The target was a bacterial protein containing a TonB-dependent receptor plug domain, and the binder was a 122-residue nanobody.

Target sequence: MRIATPLLALLITACATAGGTGSSRDPSVLTQEEIVEANQLNVLDLIRSDRPHWLRIRGSTSLTQEPEIRVYLDGVHAGGVEMLADIATINVEEIHYYDARQAQYRFGVGHVQGAIEVITKRD

Starting nanobody sequence: QVQLVESGGGLVQPGGSLRLSCAASGFTFRVRPNGWYRQAPGKQRELVARFIGEDMRIYADSVKGRFTISGDNAKNTVYLQMNSLKPEDTAVYYCNATERIGRGSTDFDPYWGQGTQVTVSS

A model of the two together, with the target as the first chain:
């Protein structure tokens, strides 16, 4: 007599279906949970570890043009990527990346290398 | 109605010192990001110094070691101590604070003072 295990097959199917939802995280955002899990001391090292493509300077046909990635702190321009090394991750709630088109829409012209926005903890 | 009022600017010789103050009304600095920016003629406004989080301070490289941001929560006032002033520090200095628009939003309302002129000239 063959012992059928249809319940085990159904459980495996349900587990596989549930596992698919974790892959939908927003690649343009580092949430506070992700920041804590990464356990890096400053924002620059965090991005290098978890989102290195945010720091990529796009290749261009102009070898002399090096517009910087613009860094925003709590909605206000603060400088370039070097500033991120001065920001301790313990003070950060979330970090957003904007490509050039998104940054132009949100912050205006002059964002050919995109933007990184750091949102600090309050309370 | 939020108001930020800067004071303490003036004319000073190279190597001199000034202390800027920014008093707020209708707004509490302690719980919100705030700091100092400056704008020289013909240039974009740039960060000088900013509080982030509870006790972290960020400075532009051009002012590190010469300028110090501090605060007095009881007076709801933020200060910028400027030492070893250089002609390159000549600018209008602005107090800034930002307030998050709603919980969980990435949008901010910026508040700016009117500015105070700092002129470093021999």
């Amino acid at each position: 007599m063959r012992i059928a295990t249809p319940l085990l097959a159904l459980l495996i199917t349900a587990c596989a279906t549930a596992g698919g939802t974790g892959s939908s995280r927003d690649p343009s955002v580092l949430t506070q949970e992700e920041i804590v899990e990464a356990n890096q001391l400053n924002v620059l090292d965090l991005i290098r570890s978890d989102r290195p493509h945010w720091l990529r300077i796009r290749g261009s046909t102009s070898l002399t043009q090096e517009p910087e990635i613009r860094v925003y702190l709590d909605g206000v321009h603060a400088g370039g990527v070097e500033m991120l090394a001065d920001i301790a991750t313990i003070n950060v709630e979330e970090i957003h990346y904007y490509d050039a088109r998104q940054a132009q829409y949100r912050f205006g012209v002059g964002h050919v290398q995109g933007a990184i926005e750091v949102i600090t903890k309050r309370d | 109605q939020v108001q930020l009022v800067e004071s303490g600017g003036g004319l000073v010789q190279p190597g001199g010192s000034l202390r800027l103050s920014c008093a707020a009304s209708g707004f509490t600095f302690r719980v919100r990001p705030n700091g100092w920016y400056r704008q020289a003629p013909g240039k974009q406004r740039e960060l000088v110094a900013r509080f982030i989080g509870e006790d972290m301070r960020i400075y532009a490289d051009s002012v590190k070691g010469r300028f110090t941001i501090s605060g007095d929560n009881a007076k709801n006032t933020v200060y910028l101590q400027m030492n070893s002033l250089k002609p390159e520090d000549t600018a209008v200095y602005y107090c800034n604070a930002t307030e998050r628009i709603g919980r969980g939003s990435t949008d901010f309302d910026p508040y700016w003072g009117q500015g105070t002129q700092v002129t470093v000239s021999s």

Residues were numbered sequentially along each chain, not by an antibody scheme. The site combined hydrophobic target residues (Leu73, Val76, Ala78, Met83, Ile87, Ile119) with charged ones (Asp74, Asp86, Glu93, Arg106, Arg122), and the starting binder met it with all three CDR loops and part of the framework. All structures and binding changes were computed, not measured in the laboratory. Each variant was made from the best design so far, termed the incumbent.

## Variant 1

The CDR1 edit Arg32Gln was classified as affinity-enhancing in the prediction and was carried forward. The arginine had grazed target Arg122, whereas the glutamine made no steady contact. Elsewhere, binder Arg50 gained a salt bridge to target Asp74, while binder Pro33 and Thr98 lost contacts with Asp74 and binder Tyr37 lost its hydrogen bond to the target His77 backbone. Removing a positive charge near Arg122 may have eased repulsion.

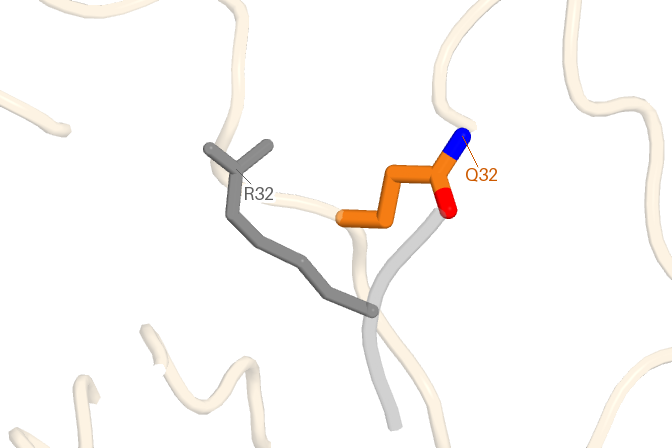
Arg32Gln with the old binder laid onto the new pose, the old side chain in gray and the new in orange; target residues, blue in close-ups, are too distant to appear here. Here and below, any dashes link polar atoms that lie close in one sampled model; a bond that most other predictions lack is treated as absent in the text.

## Variant 2

The model indicated that Gly102Glu, Thr106Phe and Phe108Lys, all in CDR3, greatly weakened the interface, so the incumbent stayed. Binder Phe106 extended the threonine's packing from target His96 to Tyr98 and Ile119, and position 102 remained out of contact. Binder Lys108 formed a salt bridge with target Asp74 but lacked the phenylalanine's packing against Ile119. The charge pair may have been a poor trade for the ring, although no edit was isolated.

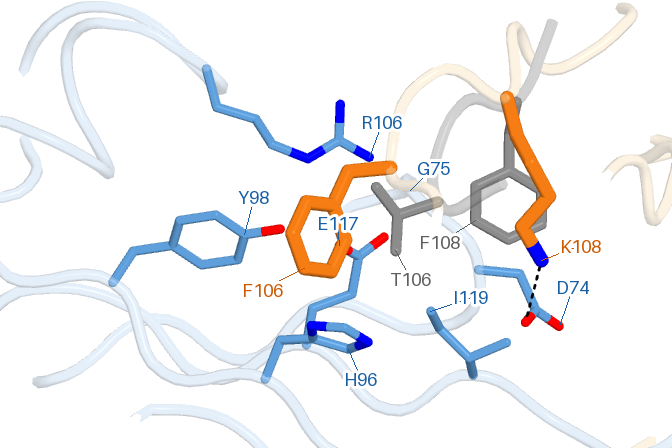
Thr106Phe and Phe108Lys beside target Asp74, His96, Tyr98 and Ile119.

## Variant 3

With Phe29Ser, Gln32Tyr and Asn34Met in CDR1 and Met56Phe in CDR2, engagement was expected to be severely impaired, and the edits were dropped. None of these CDR1 positions held a steady contact before or after. Binder Phe56 kept target Ile87 and Asn91 but lost Ala88, and binder Ile52 and Ile58 also shed packing. Disturbed CDR2 packing or an altered CDR1 shape could have been responsible.

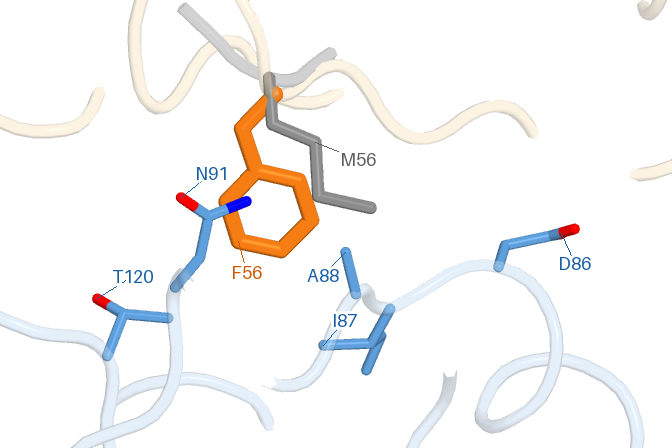
Met56Phe near target Ile87, Ala88 and Asn91.

## Variant 4

Predicted engagement by the variant carrying Ile52Gly and Ile58Pro in CDR2 and Thr98Ser in CDR3 waned sharply, leaving the incumbent in place. The binder could not be placed reliably. Previously, its Ile52 had rested against target Ile87, Asn91 and Thr120, its Ile58 against Met83 and Asp86, and its Thr98 lightly against Asp74 and Val76. Glycine and proline probably removed hydrophobic bulk and may have distorted the backbone.

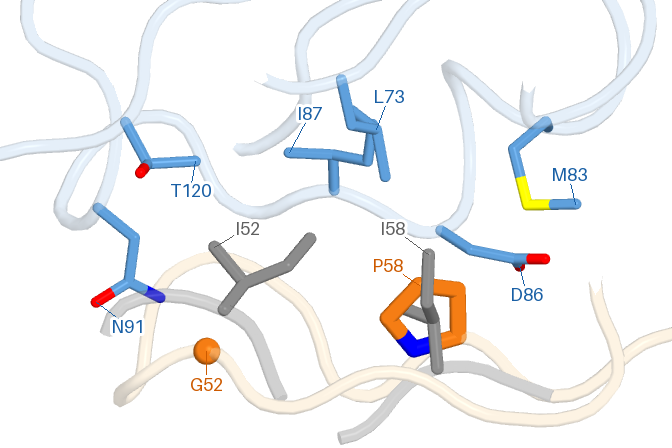
Ile52Gly and Ile58Pro laid onto the incumbent's pose, with target Leu73, Met83, Ile87 and Thr120.

## Variant 5

The CDR3 set Asn96Thr, Arg100Thr and Gly104Trp was computed to be strongly affinity-reducing and was discarded. In the incumbent, Arg100 had lain against target Arg122 despite their like charges, Asn96 had brushed target Val76, and Gly104 had no steady partner. The variant gave no dependable bound structure, so its contacts could not explain the loss.

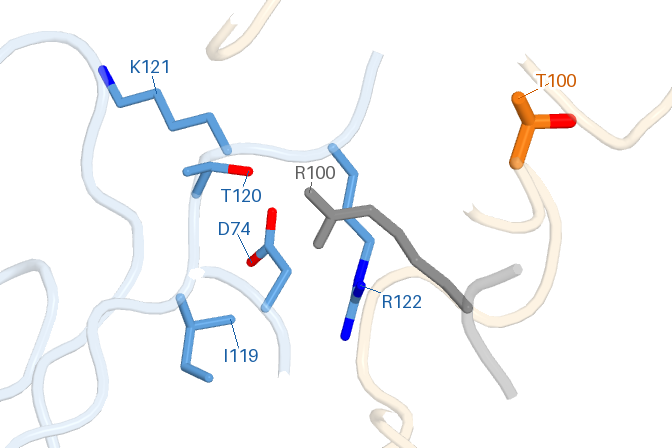
Arg100Thr laid onto the incumbent's pose, near target Asp74, Thr120 and Arg122.

## Variant 6

According to the model, Asn34Met in CDR1 with Gly53Thr, Glu54Asp and Met56Phe in CDR2 weakened the interface, and the incumbent was retained. Of these positions only 56 touched the target, exchanging Ala88 for Thr120 while keeping Ile87 and Asn91. Binder Ile52 lost target Ile87 and Asn91, and binder Leu47 lost target Met83. This thinner neighboring packing was a plausible cause, but could not be assigned to one edit.

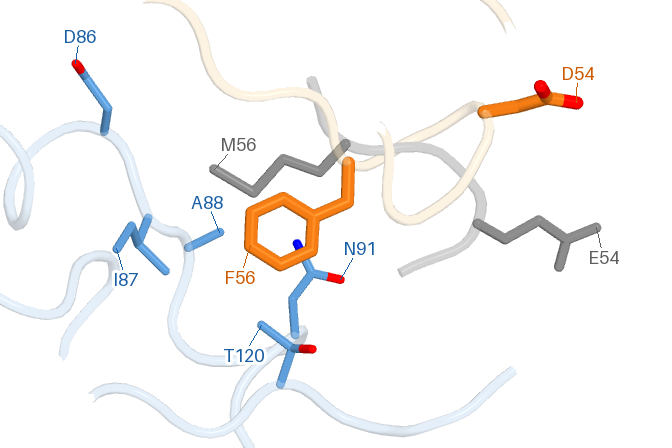
Met56Phe and Glu54Asp with target Ile87, Ala88, Asn91 and Thr120.

## Variant 7

Once the binder took on Pro33Gly, Ile58Leu and Thr106Arg, one in each CDR, its predicted engagement was enhanced, and this design became the incumbent. Binder Leu58 reached target Ile87 in addition to Met83 and Asp86. Binder Arg106 gave up the threonine's contacts with target His96 and Arg106 for a salt bridge to target Glu94. Binder Gly33 now grazed target Arg122, which binder Gln32 and Thr98 also engaged. Wider hydrophobic coverage and the new charge pair may both have helped.

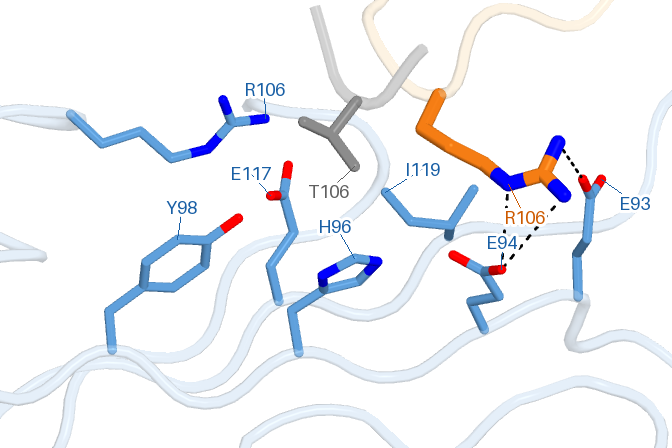
Thr106Arg among target Glu93, Glu94, His96 and Ile119.

## Variant 8

With Arg30Ala and Gln32Glu in CDR1, Arg50Ile in CDR2 and Phe108Tyr in CDR3, modelled engagement fell steeply, and the set was rejected. Binder Glu32 gained a salt bridge to target Arg122, but Ala30 lost target Asp123 and Ile50 lost the bridge to target Asp74. Binder Tyr108 left target Ile119 and Arg122 and hydrogen-bonded to target Arg106 and Glu117. Salt bridges from binder Arg100 and Asp107 also disappeared, so the new polar contacts apparently did not repay those lost.

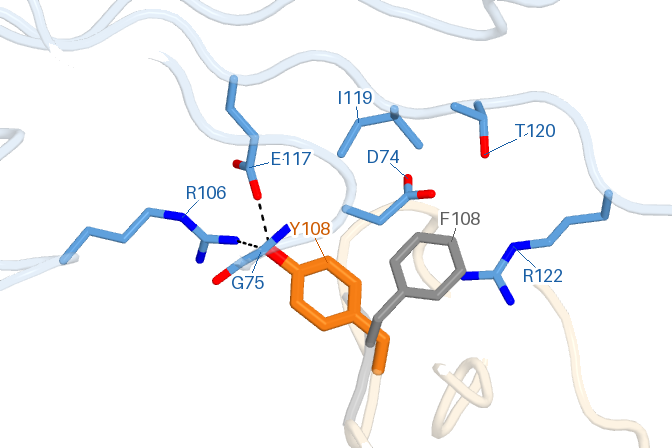
Phe108Tyr with target Asp74, Gly75, Arg106, Glu117 and Ile119.

## Variant 9

Asn34Met in CDR1, Gly53Thr in CDR2, and Arg103Pro and Pro110Val in CDR3 were together predicted to be affinity-enhancing, and all were carried forward. Binder Val110 settled against target Val76, which the proline had only brushed, while the other edited positions stayed out of contact. Binder Gln32 gained packing with target Asp74 and hydrogen bonds to Thr120 and the Lys121 backbone, although binder Arg50 lost target Leu73 and Asp74. The valine pairing and the glutamine's bonds plausibly outweighed the losses.

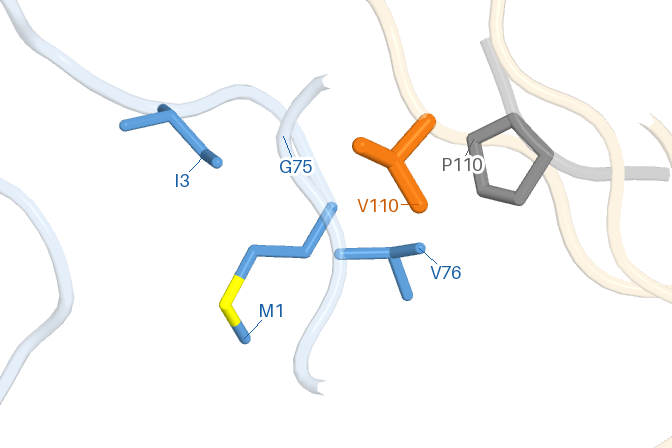
Pro110Val next to target Gly75 and Val76.

## Variant 10

The model found that Ile101Trp in CDR3 left the interface about as strong as before, and the edit was not kept. Neither side chain held a steady target contact, which probably explained the tolerance for extra bulk. Binder Gln32 and Arg100 lost hydrogen bonds to the target backbone without evident net cost.

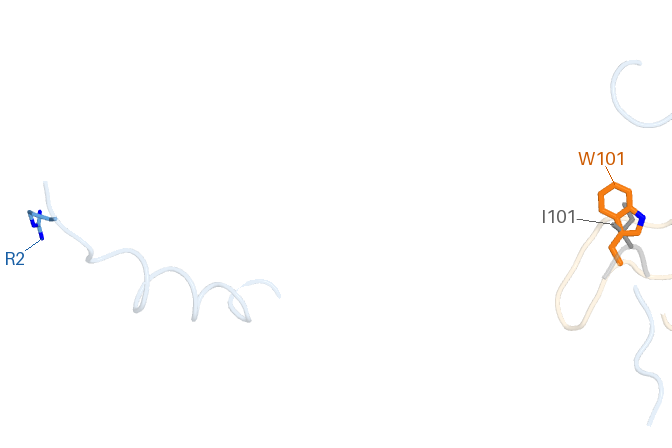
Ile101Trp with target Arg2.

## Variant 11

With Val31Ile in CDR1 and Met56Phe and Leu58Ile in CDR2, engagement was expected to be preserved, and the incumbent stood. Binder position 31 stayed out of contact, Phe56 lost target Leu73, and Ile58 lost target Asp86. Both CDR2 residues remained hydrophobic and still covered target Ile87, which may have sufficed. Binder Arg106 lost its salt bridge to target Glu94, suggesting that this pair was dispensable here.

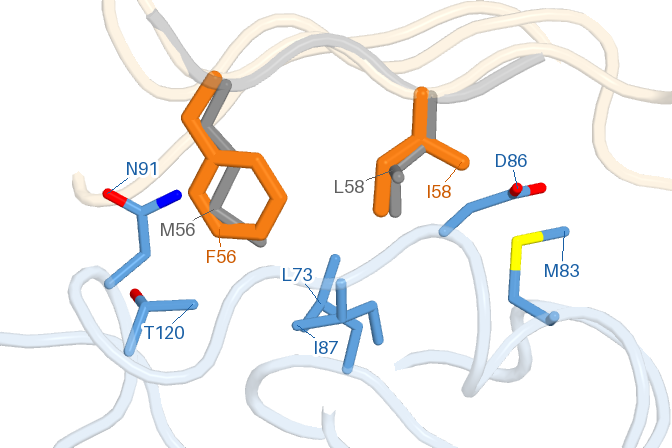
Met56Phe and Leu58Ile with target Leu73, Met83, Ile87 and Asn91.

## Variant 12

Computed engagement by the variant bearing Gln32Glu, Leu58Ile, Ile101Val and Val110Ala declined, and these CDR edits were dropped. Binder Glu32 lost the glutamine's contacts with target Asp74, Thr120 and Lys121, perhaps because a carboxylate cannot donate hydrogen bonds and is repelled by aspartate. Binder Ile58 retained only target Met83, Ala110 scarcely reached target Val76, and position 101 stayed free. Because Leu58Ile had been tolerated in variant 11, the edits at 32 and 110 were the likelier contributors.

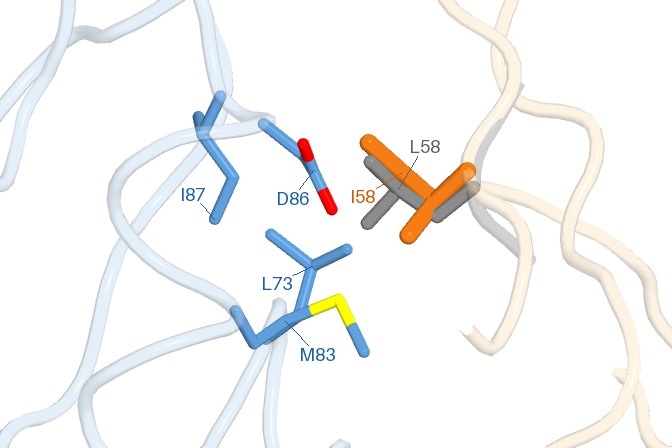
Leu58Ile beside target Leu73, Met83, Asp86 and Ile87.

## Variant 13

The prediction classed Asp109Asn in CDR3 as affinity-neutral, and the incumbent was unchanged. Neither residue had a steady target partner, so the charge appeared unimportant. Binder Leu58 lost target Met83, and binder Gln32 and Arg100 again lost hydrogen bonds to the target backbone, with little effect.

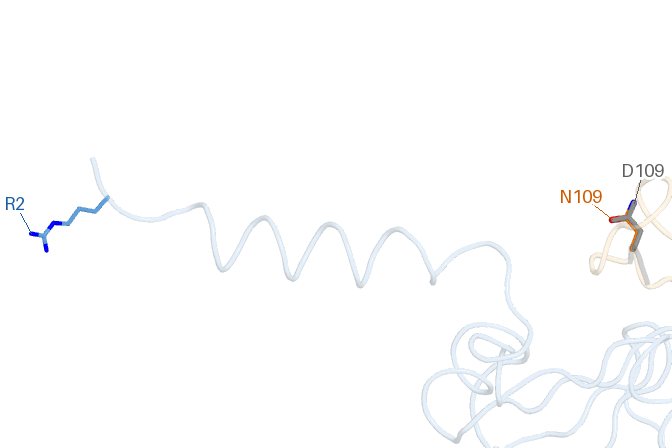
Asp109Asn with target Arg2.

## Variant 14

In the model, Ile52Thr and Leu58Asn in CDR2 with Arg100Ile in CDR3 weakened the interface drastically, and none was kept. No reliable bound arrangement emerged. Binder Ile52 had covered target Leu73 and Thr120, and binder Leu58 had covered target Met83, Asp86 and Ile87. Polar replacements probably suited this largely hydrophobic patch poorly, while isoleucine could not reproduce the salt bridge from binder Arg100 to target Glu93.

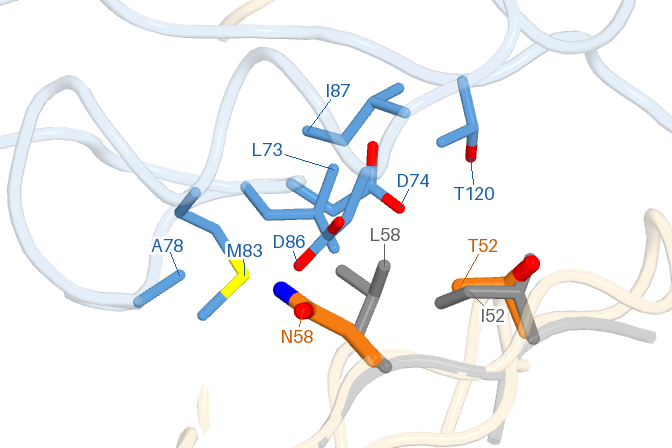
Leu58Asn and Ile52Thr laid onto the incumbent's pose, with target Leu73, Met83 and Ile87.

## Variant 15

When the binder took on Tyr59His in CDR2 and Asn96Thr, Arg100Glu and Arg106Ser in CDR3, predicted engagement was heavily impaired, and the incumbent remained. Binder Glu100 paired with target Arg122 but lost the bridge to Glu93. Binder Ser106 lost target Glu94 and only skimmed Ile119, while the already marginal contacts at binder positions 59 and 96 dwindled. Removing both arginines near these target glutamates may have cost more than the new pair returned.

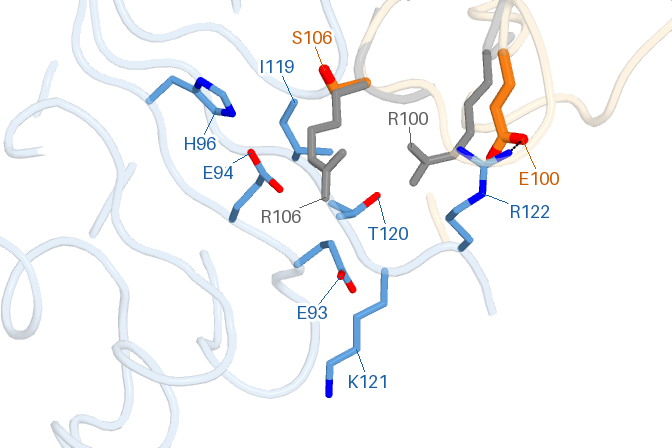
Arg106Ser and Arg100Glu with target Glu93, Glu94, Ile119 and Arg122.

## Variant 16

Modelled engagement by the Leu58Arg variant waned greatly, and this CDR2 edit was rejected. The leucine had contacted target Met83, Asp86 and Ile87, whereas the arginine kept only Met83 and formed no salt bridge with Asp86. As a lone edit, it gave the clearest evidence that this position favored a hydrophobic side chain, presumably because a charge was costly to bury there.

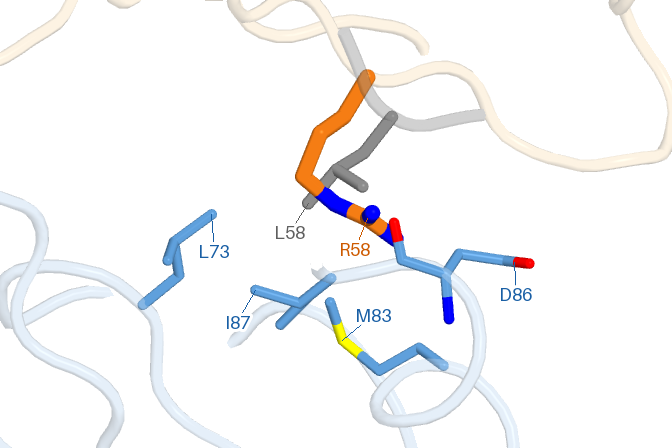
Leu58Arg near target Leu73, Met83, Asp86 and Ile87.

## Variant 17

The model suggested that Met56Leu in CDR2 left interface strength essentially intact, and methionine was retained. The leucine kept target Ile87 and Asn91 but lost Leu73 and Thr120, implying that the latter contacts added little at this position.

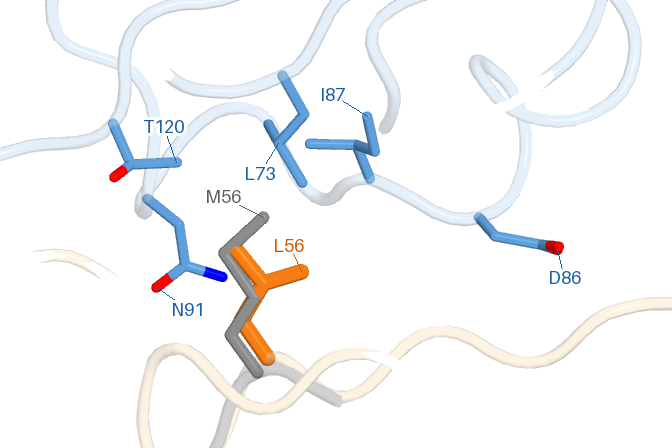
Met56Leu with target Leu73, Ile87, Asn91 and Thr120.

## Variant 18

With Gly104Leu in CDR3, engagement was predicted to be preserved, and the incumbent was not replaced. The glycine's backbone hydrogen bond to target Arg122 gave way to a glancing contact with the same residue, so that bond was probably of minor importance.

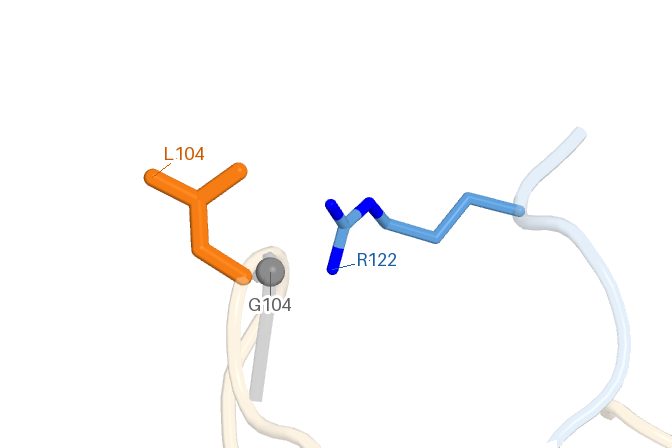
Gly104Leu beside target Arg122.

## Final design and target preferences

The best design overall was variant 9, whose interface was confidently modelled and whose predicted binding was far better than that of the start. It carried Arg32Gln, Pro33Gly, Asn34Met, Gly53Thr, Ile58Leu, Arg103Pro, Thr106Arg and Pro110Val.

Final sequence: QVQLVESGGGLVQPGGSLRLSCAASGFTFRVQGMGWYRQAPGKQRELVARFITEDMRLYADSVKGRFTISGDNAKNTVYLQMNSLKPEDTAVYYCNATERIGPGSRDFDVYWGQGTQVTVSS

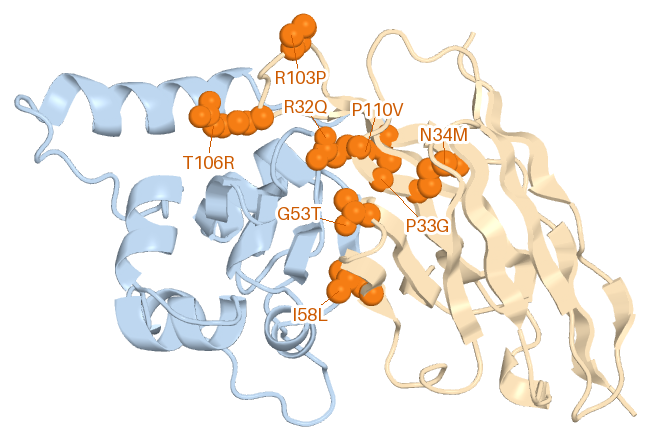
The whole final complex, with the target in pale blue, the binder in pale orange and side chains that differ from the start as orange spheres.

The predictions favored a hydrophobic CDR2 face, with binder Ile52, Met56 and Leu58 covering target Leu73, Met83 and Ile87. Position 56 also accepted leucine, and phenylalanine at 56 and isoleucine at 58 were tolerated in one combination. A second hydrophobic cluster, binder Tyr37, Val110 and Trp112, surrounded target Val76, while binder Phe108 lay across target Asp74, Gly75 and Ile119.

Around this core, the favored design placed a neutral hydrogen-bonding glutamine at binder position 32 and matched the target's charges. Binder Arg100, Arg106, Asp107 and Lys64 paired with target Glu93, Glu94, Arg106 and Asp86, respectively. Binder positions 101, 104 and 109 each tolerated a lone edit without benefit.

The predictions argued most directly against arginine at binder position 58, and preferred glutamine to arginine at 32. They also disfavored every variant that put glycine, proline or a polar residue at 52 or 58, or that replaced Arg100 or Phe108, although those edits, apart from Leu58Arg, came only in combinations. Repeatedly, a new salt bridge failed to improve predicted binding when several established contacts were lost alongside it.